Mutations in a nanobody designed against a Thalassomonas STAS/SEC14 domain-containing protein

Target sequence, possibly one domain of the protein: MPYFCTWEAKGVYLRFSGVVTLAEVTESDDAMYEDPRFADIDYFIWDASKVTSLSLSDTQVDITAVRDMRVSLKKDRLKCAFIATEQRLIKQLEQYLEKTKALKICWQMALFQDIDRARQWLSE

Starting nanobody: QVQLQESGGGLEQPGGSLRLSCATSGVTGYGYATGWYRQAPGKQRELVATFRLFKPIKYADFVEGRFTISRDNAKNTVYLQMNGLRPEDTAVYYCHAGYLDLDRPKLNQYWGQGTQVTVSS

The two are predicted to dock like this:
Amino acid sequence: MPYFCTWEAKGVYLRFSGVVTLAEVTESDDAMYEDPRFADIDYFIWDASKVTSLSLSDTQVDITAVRDMRVSLKKDRLKCAFIATEQRLIKQLEQYLEKTKALKICWQMALFQDIDRARQWLSE
Amino acid sequence: QVQLQESGGGLEQPGGSLRLSCATSGVTGYGYATGWYRQAPGKQRELVATFRLFKPIKYADFVEGRFTISRDNAKNTVYLQMNGLRPEDTAVYYCHAGYLDLDRPKLNQYWGQGTQVTVSS
Repeated sequence: MPYFCTWEAKGVYLRFSGVVTLAEVTESDDAMYEDPRFADIDYFIWDASKVTSLSLSDTQVDITAVRDMRVSLKKDRLKCAFIATEQRLIKQLEQYLEKTKALKICWQMALFQDIDRARQWLSE
Repeated sequence: QVQLQESGGGLEQPGGSLRLSCATSGVTGYGYATGWYRQAPGKQRELVATFRLFKPIKYADFVEGRFTISRDNAKNTVYLQMNGLRPEDTAVYYCHAGYLDLDRPKLNQYWGQGTQVTVSS
């Protein structure tokens, strides 16, 4: 399994490790979005702190942002915490976040380098 | 089933104007890019002007402010207003459109058949 998904009382914790493909990101997102419990969560943690390679083209980042915008039309509140330590991935996530702002996605989204800071932000 | 139909090409004198139109039909994806490319005999196809998702309109350097891209979303039509035409603008002009397939995440690209623009002295 290239990722682990854990449902928490009010959120989802999703962790990737090693080499990750766009297909795995898409599949894991769809599995969460299609689960009936998704409507009731307050937050989502996307933990890529142990990812060594996930390289998306500009078009693939754009597709991901538009797909998330489509979901946000039916899920109006969500705090999304992204965790990454690899610098190229951090840069891609920053680009993704800029595009979600341009699409005016109503979710609160933030990038962190460790889970403790992410969890502190989610509790605010 | 995506179809792009160009019109508005023809013969013009240097300094003249033409307006190209491209009507799009059969689209089911999310709009990503729509614009114009051109190809002169013996040359590679090159960008002229395009709308882009998340980015400003892009014009090729050779346009030098002479051409303007616009669109009418109600008619699914994109236009290229070409002013100050020069002999070097002689080419076949192609409409290009890109659409995101959000379910099979990929970009699908489409081309029109082209419309000839000829600028003669």

The site is a helical surface of the target that mixes nonpolar residues (Leu22, Ile63, Val66, Met69, Ala102, Leu103) with polar and charged ones (Thr26, Thr59, Asp62, Arg67, Arg70, Lys99). Numbering is sequential along each chain and follows no antibody scheme. All structures and binding outcomes here are computed, not measured. Every mutation is in the binder, and each round modifies the best design so far, the incumbent.

Round 1 tests Y30S in CDR1, where tyrosine lies against the target's Val66 and Met69. Predicted binding with Y30S worsens. Serine only grazes Val66 and is probably too short to cover this nonpolar patch.

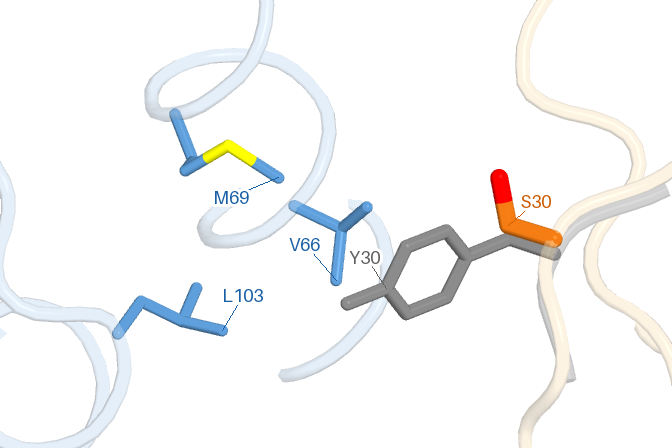
Y30S near target Val66, Met69 and Leu103, with the old side chain gray, the new one orange and target residues blue. Only one of the repeated predictions is pictured each time, with dashes for its possible hydrogen bonds; the description keeps to bonds found in a majority of the models.

Round 2 tests L102D in CDR3. The leucine rests on target Val66, Arg67 and Arg70, and its backbone hydrogen-bonds to Arg67. The computed consequence is weakened binding. Aspartate forms a salt bridge with Arg70, but the binder's Asp103 loses its own, and the leucine's contacts disappear. Trading one ion pair for another apparently cannot repay the lost packing.

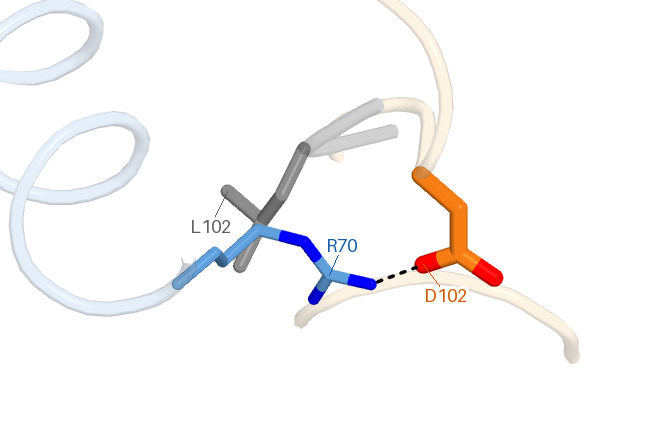
L102D and target Arg70, with the old binder superposed on the new pose.

Round 3 combines Y30V, L102I and D103A, replacing the residues that cover target Val66 and pair with Arg70. For this variant, predicted affinity falls sharply relative to the incumbent. No reliable bound arrangement emerges, and the loss cannot be assigned to one mutation.

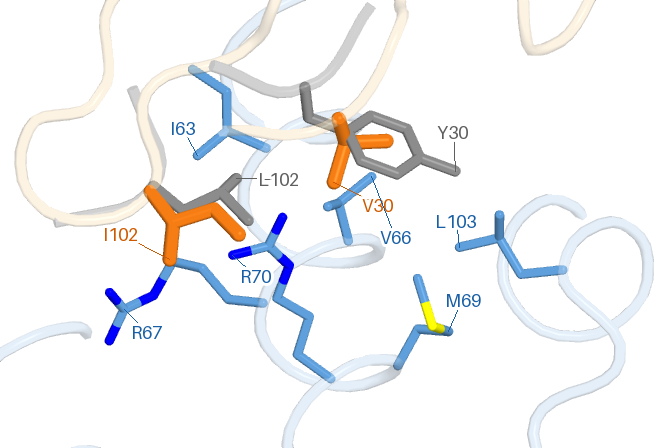
L102I and Y30V near target Val66, Arg67, Met69 and Arg70.

Round 4 joins Y30W to the CDR2 mutations F54I and K55M. The binder's Tyr30 covers Val66 and Met69, its Phe54 sits against Asp62, Lys99, Ala102 and Leu103, and its Lys55 brushes Asp58. Modelled binding worsens greatly. The binder's placement becomes uncertain, perhaps because two aromatic contacts are reshaped at once.

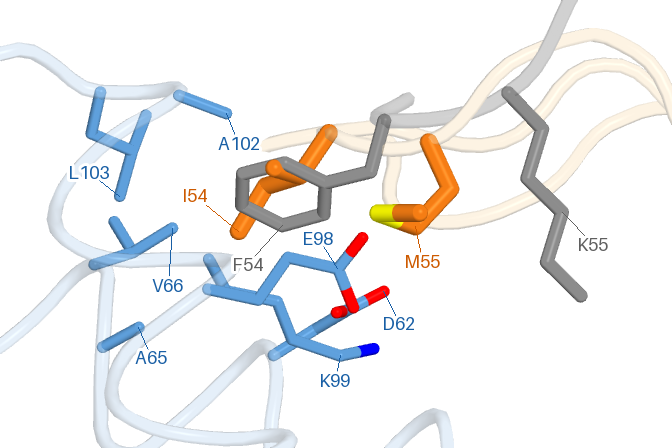
F54I and K55M near target Asp62, Lys99, Ala102 and Leu103.

Round 5 tests Y32F in CDR1, where tyrosine both contacts and hydrogen-bonds to target Thr59 and Asp62. The expected consequence is weakened binding. Phenylalanine scarcely reaches Asp62, and CDR3 gains some packing while losing its links to Arg70 and Thr59. Since only a hydroxyl is removed, that group probably helps position the binder.

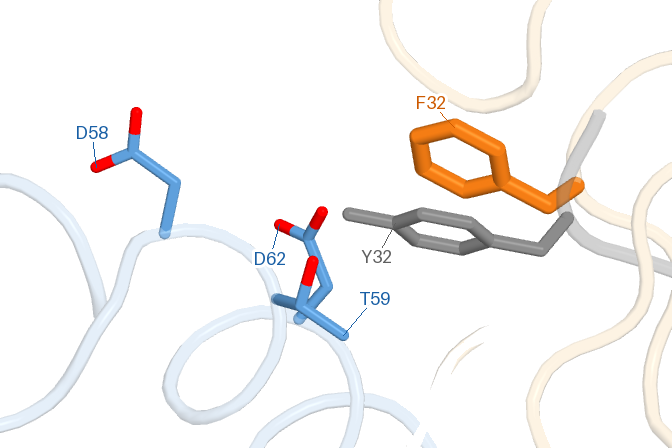
Y32F beside target Asp58, Thr59 and Asp62.

Round 6 combines L53F, F54Y and L107I. On the binder, Leu53 skims Val66, Phe54 occupies the patch around Ala102, and Leu107 leans on Thr59. Predicted affinity falls far below the incumbent's. The complex is too uncertain to show which of these conservative changes matters.

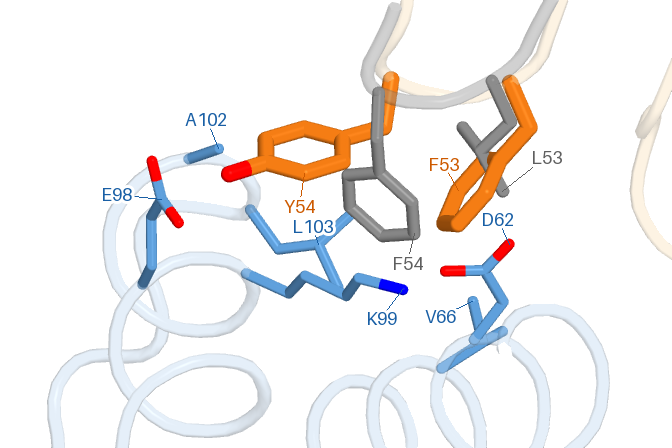
F54Y and L53F near target Asp62, Val66, Lys99, Ala102 and Leu103.

Round 7 tests A33S, at a CDR1 position with no persistent target contact. Predicted binding with A33S improves, and the variant becomes the incumbent. Serine makes no lasting contact either, so any explanation is indirect, such as an effect on the loop bearing the binder's Tyr32.

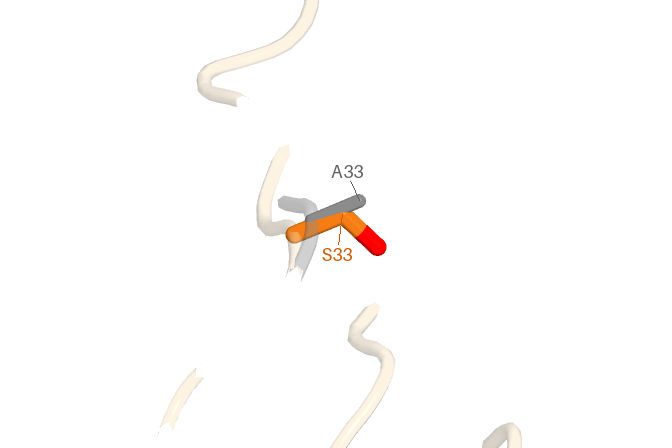
A33S, with no target residue close enough to draw.

Round 8 combines L53I, F54Y and D103Y, altering a marginal contact with target Val66, the ring against Ala102 and Leu103, and the salt bridge to Arg70. The computed consequence is greatly weakened binding. No dependable complex is obtained. F54Y is shared with round 6, but neither round isolates it.

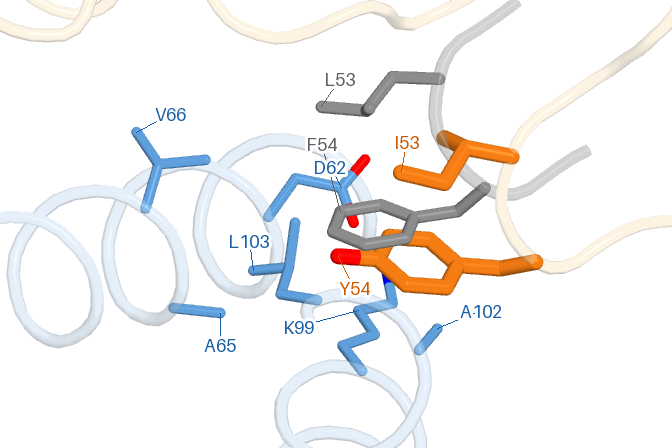
F54Y and L53I near target Asp62, Val66, Lys99, Ala102 and Leu103.

Round 9 tests L102H, replacing the leucine on target Val66, Arg67 and Arg70. For this variant, expected affinity falls steeply. The binder has no well-defined position. Histidine, like aspartate, is more polar than leucine and probably suits the valine and the arginines' hydrocarbon stems poorly.

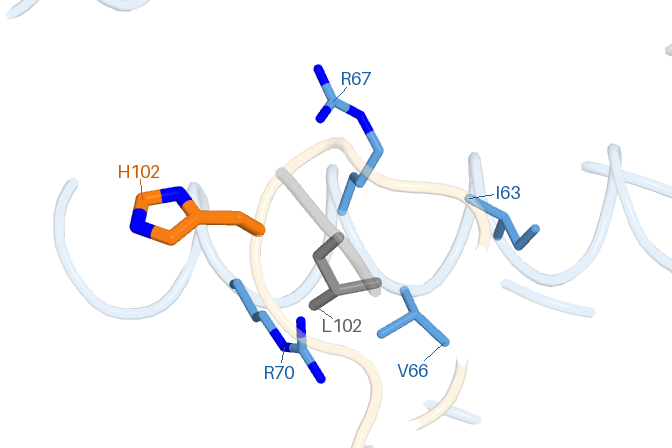
L102H among target Ile63, Val66, Arg67 and Arg70.

Round 10 combines T34N in CDR1 with Y99F and Q109D in CDR3, all at positions without stable target contact. Modelled binding improves, and all three join A33S in the incumbent. The new residues also stay off the target, but the binder's Arg52 gains salt bridges to Asp58 and Asp62, while its Lys55 loses one to Asp58. This rearrangement may contribute, although no single mutation can be credited.

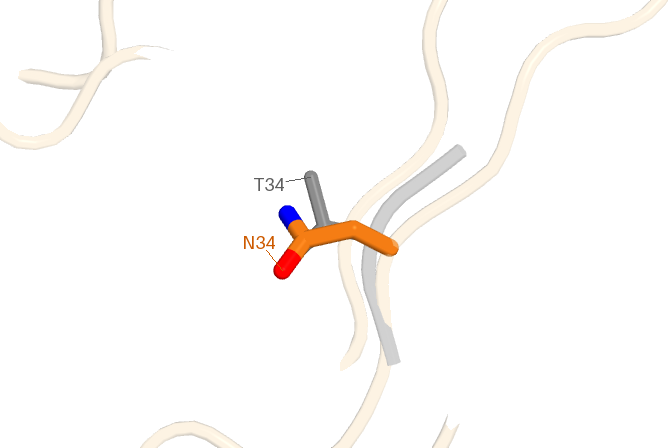
T34N, with no target residue close enough to draw.

Round 11 combines Y32W, L53E and P105L. The binder's Tyr32 contacts Thr59 and hydrogen-bonds to Asp62, its Leu53 lightly touches Asp62, Val66 and Leu103, and its Pro105 rests on Leu22 and Thr26. The predicted consequence is much weaker binding. Leucine at 105 additionally reaches Arg67, but tryptophan loses the hydrogen bond and Thr59, and glutamate only grazes Leu103. The binder's Asp103 also releases Arg70, and its Arg52 approaches the like-charged Lys99. These costs plausibly outweigh the added packing.

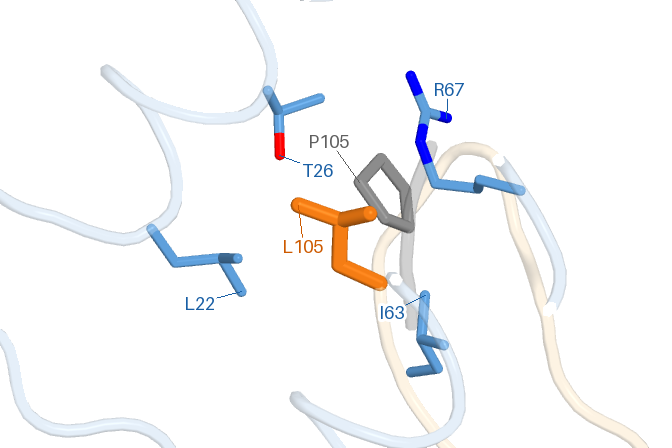
P105L near target Leu22, Thr26, Ile63 and Arg67.

Round 12 combines G31L and N34D, at CDR1 positions lacking steady target contact, with P105V, replacing the proline on target Leu22 and Thr26. Predicted affinity rises relative to the incumbent, and all three are carried forward. Valine keeps proline's contacts and adds Ile63 and Arg67, while the CDR1 replacements stay off the target. Fuller nonpolar packing is a plausible, though unisolated, cause. The salt bridges from the binder's Arg52 vanish, so they appear dispensable.

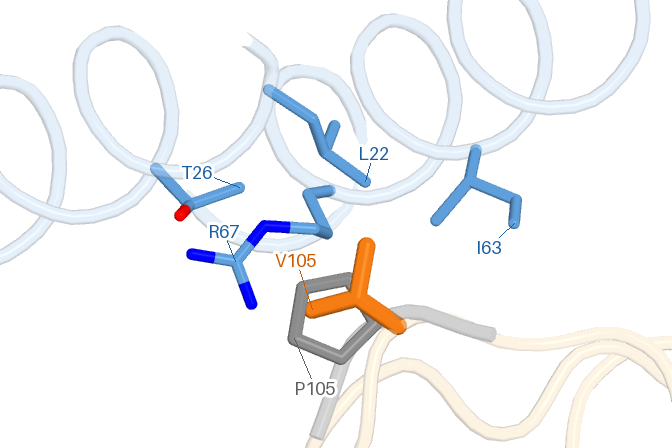
P105V near target Leu22, Thr26, Ile63 and Arg67.

Round 13 combines F54M, L102W and K106F. The binder's Phe54 and Leu102 cover the patches around Ala102 and Val66 respectively, and its Lys106 skims Ile63. Computed binding worsens greatly. No credible arrangement is found. Losing the ring at 54 or crowding position 102 could each be responsible.

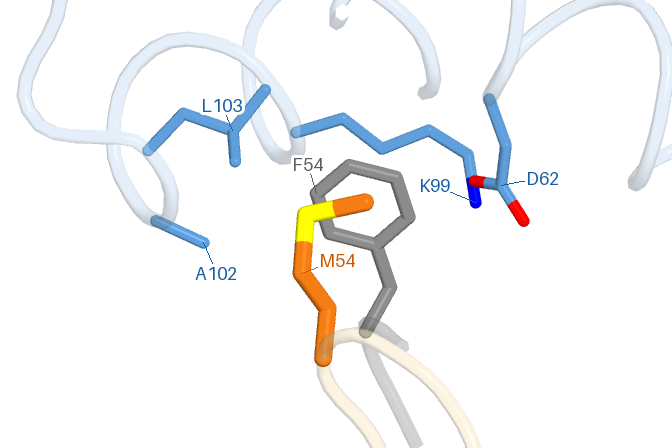
F54M near target Asp62, Lys99, Ala102 and Leu103.

Round 14 combines G29F, D103R and D109H. Of the replaced residues, only Asp103 consistently engages the target, through Arg70. The expected consequence is greatly weakened binding. None of the new residues holds a contact, although the binder's Arg52 regains a bridge to Asp62. Reversing the charge facing Arg70 is the likeliest cause, but the other mutations may contribute.

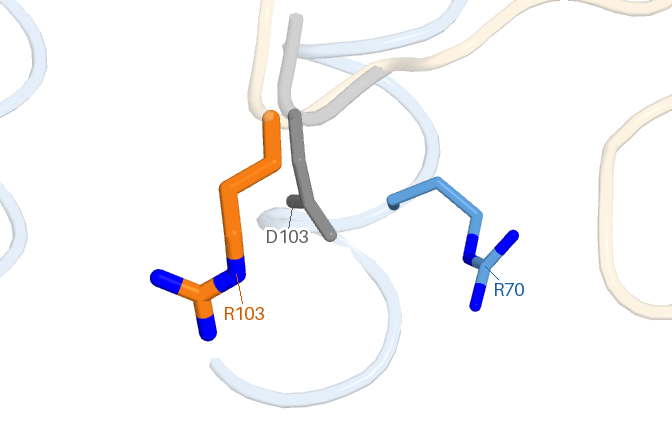
D103R and target Arg70.

Round 15 tests Y32K, replacing the tyrosine hydrogen-bonded to target Thr59 and Asp62. For this variant, predicted affinity falls sharply. Lysine forms salt bridges with Asp58 and Asp62, but Thr59 is no longer held, and CDR3 loses contacts from Leu100 to Val66, Asp103 to Arg70 and Val105 to Leu22. As with phenylalanine and tryptophan, the interface shifts, suggesting that tyrosine's ring and hydroxyl together keep the binder aligned.

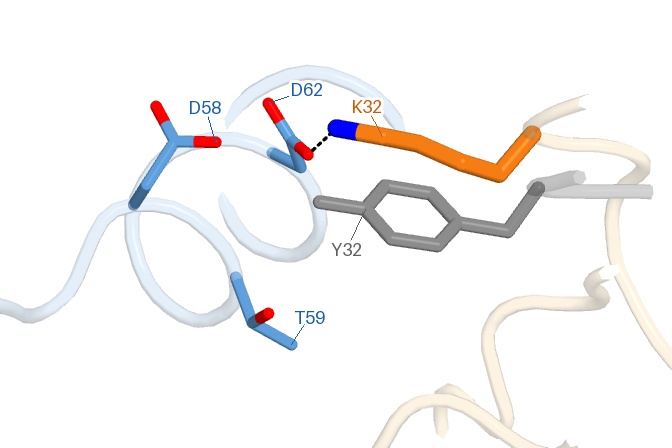
Y32K beside target Asp58, Thr59 and Asp62.

The best design overall comes from round 12 and carries G31L, A33S, T34D, Y99F, P105V and Q109D. Its interface is modelled with confidence, and it is predicted to bind far better than the starting nanobody.

Final sequence: QVQLQESGGGLEQPGGSLRLSCATSGVTGYLYSDGWYRQAPGKQRELVATFRLFKPIKYADFVEGRFTISRDNAKNTVYLQMNGLRPEDTAVYYCHAGFLDLDRVKLNDYWGQGTQVTVSS

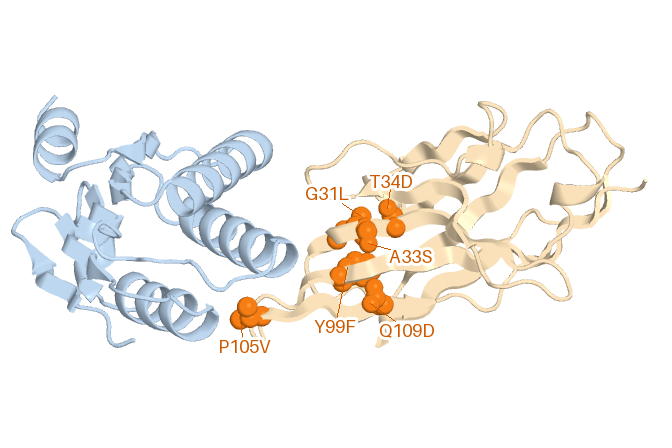
The final complex, with the target pale blue, the binder pale orange and side chains that differ from the start as orange spheres.

For this target, the predictions favor tyrosine at binder position 30 to cover Val66 and Met69, tyrosine at 32 to hydrogen-bond to Thr59 and Asp62, and leucine at 102 against Val66, Arg67 and Arg70. They also favor keeping Phe54 on the Ala102 and Leu103 patch and an acid at 103 opposite Arg70, although those positions are only tested in combinations. The binder's Leu100, Val105 and Leu107 complete the nonpolar packing across Leu22, Thr26, Thr59, Ile63 and Val66. Predicted gains come from designs that preserve this core while changing residues outside the interface or at 105. The changes to avoid are shrinking position 30, removing the hydroxyl at 32, making 102 polar, and exchanging established packing for new salt bridges.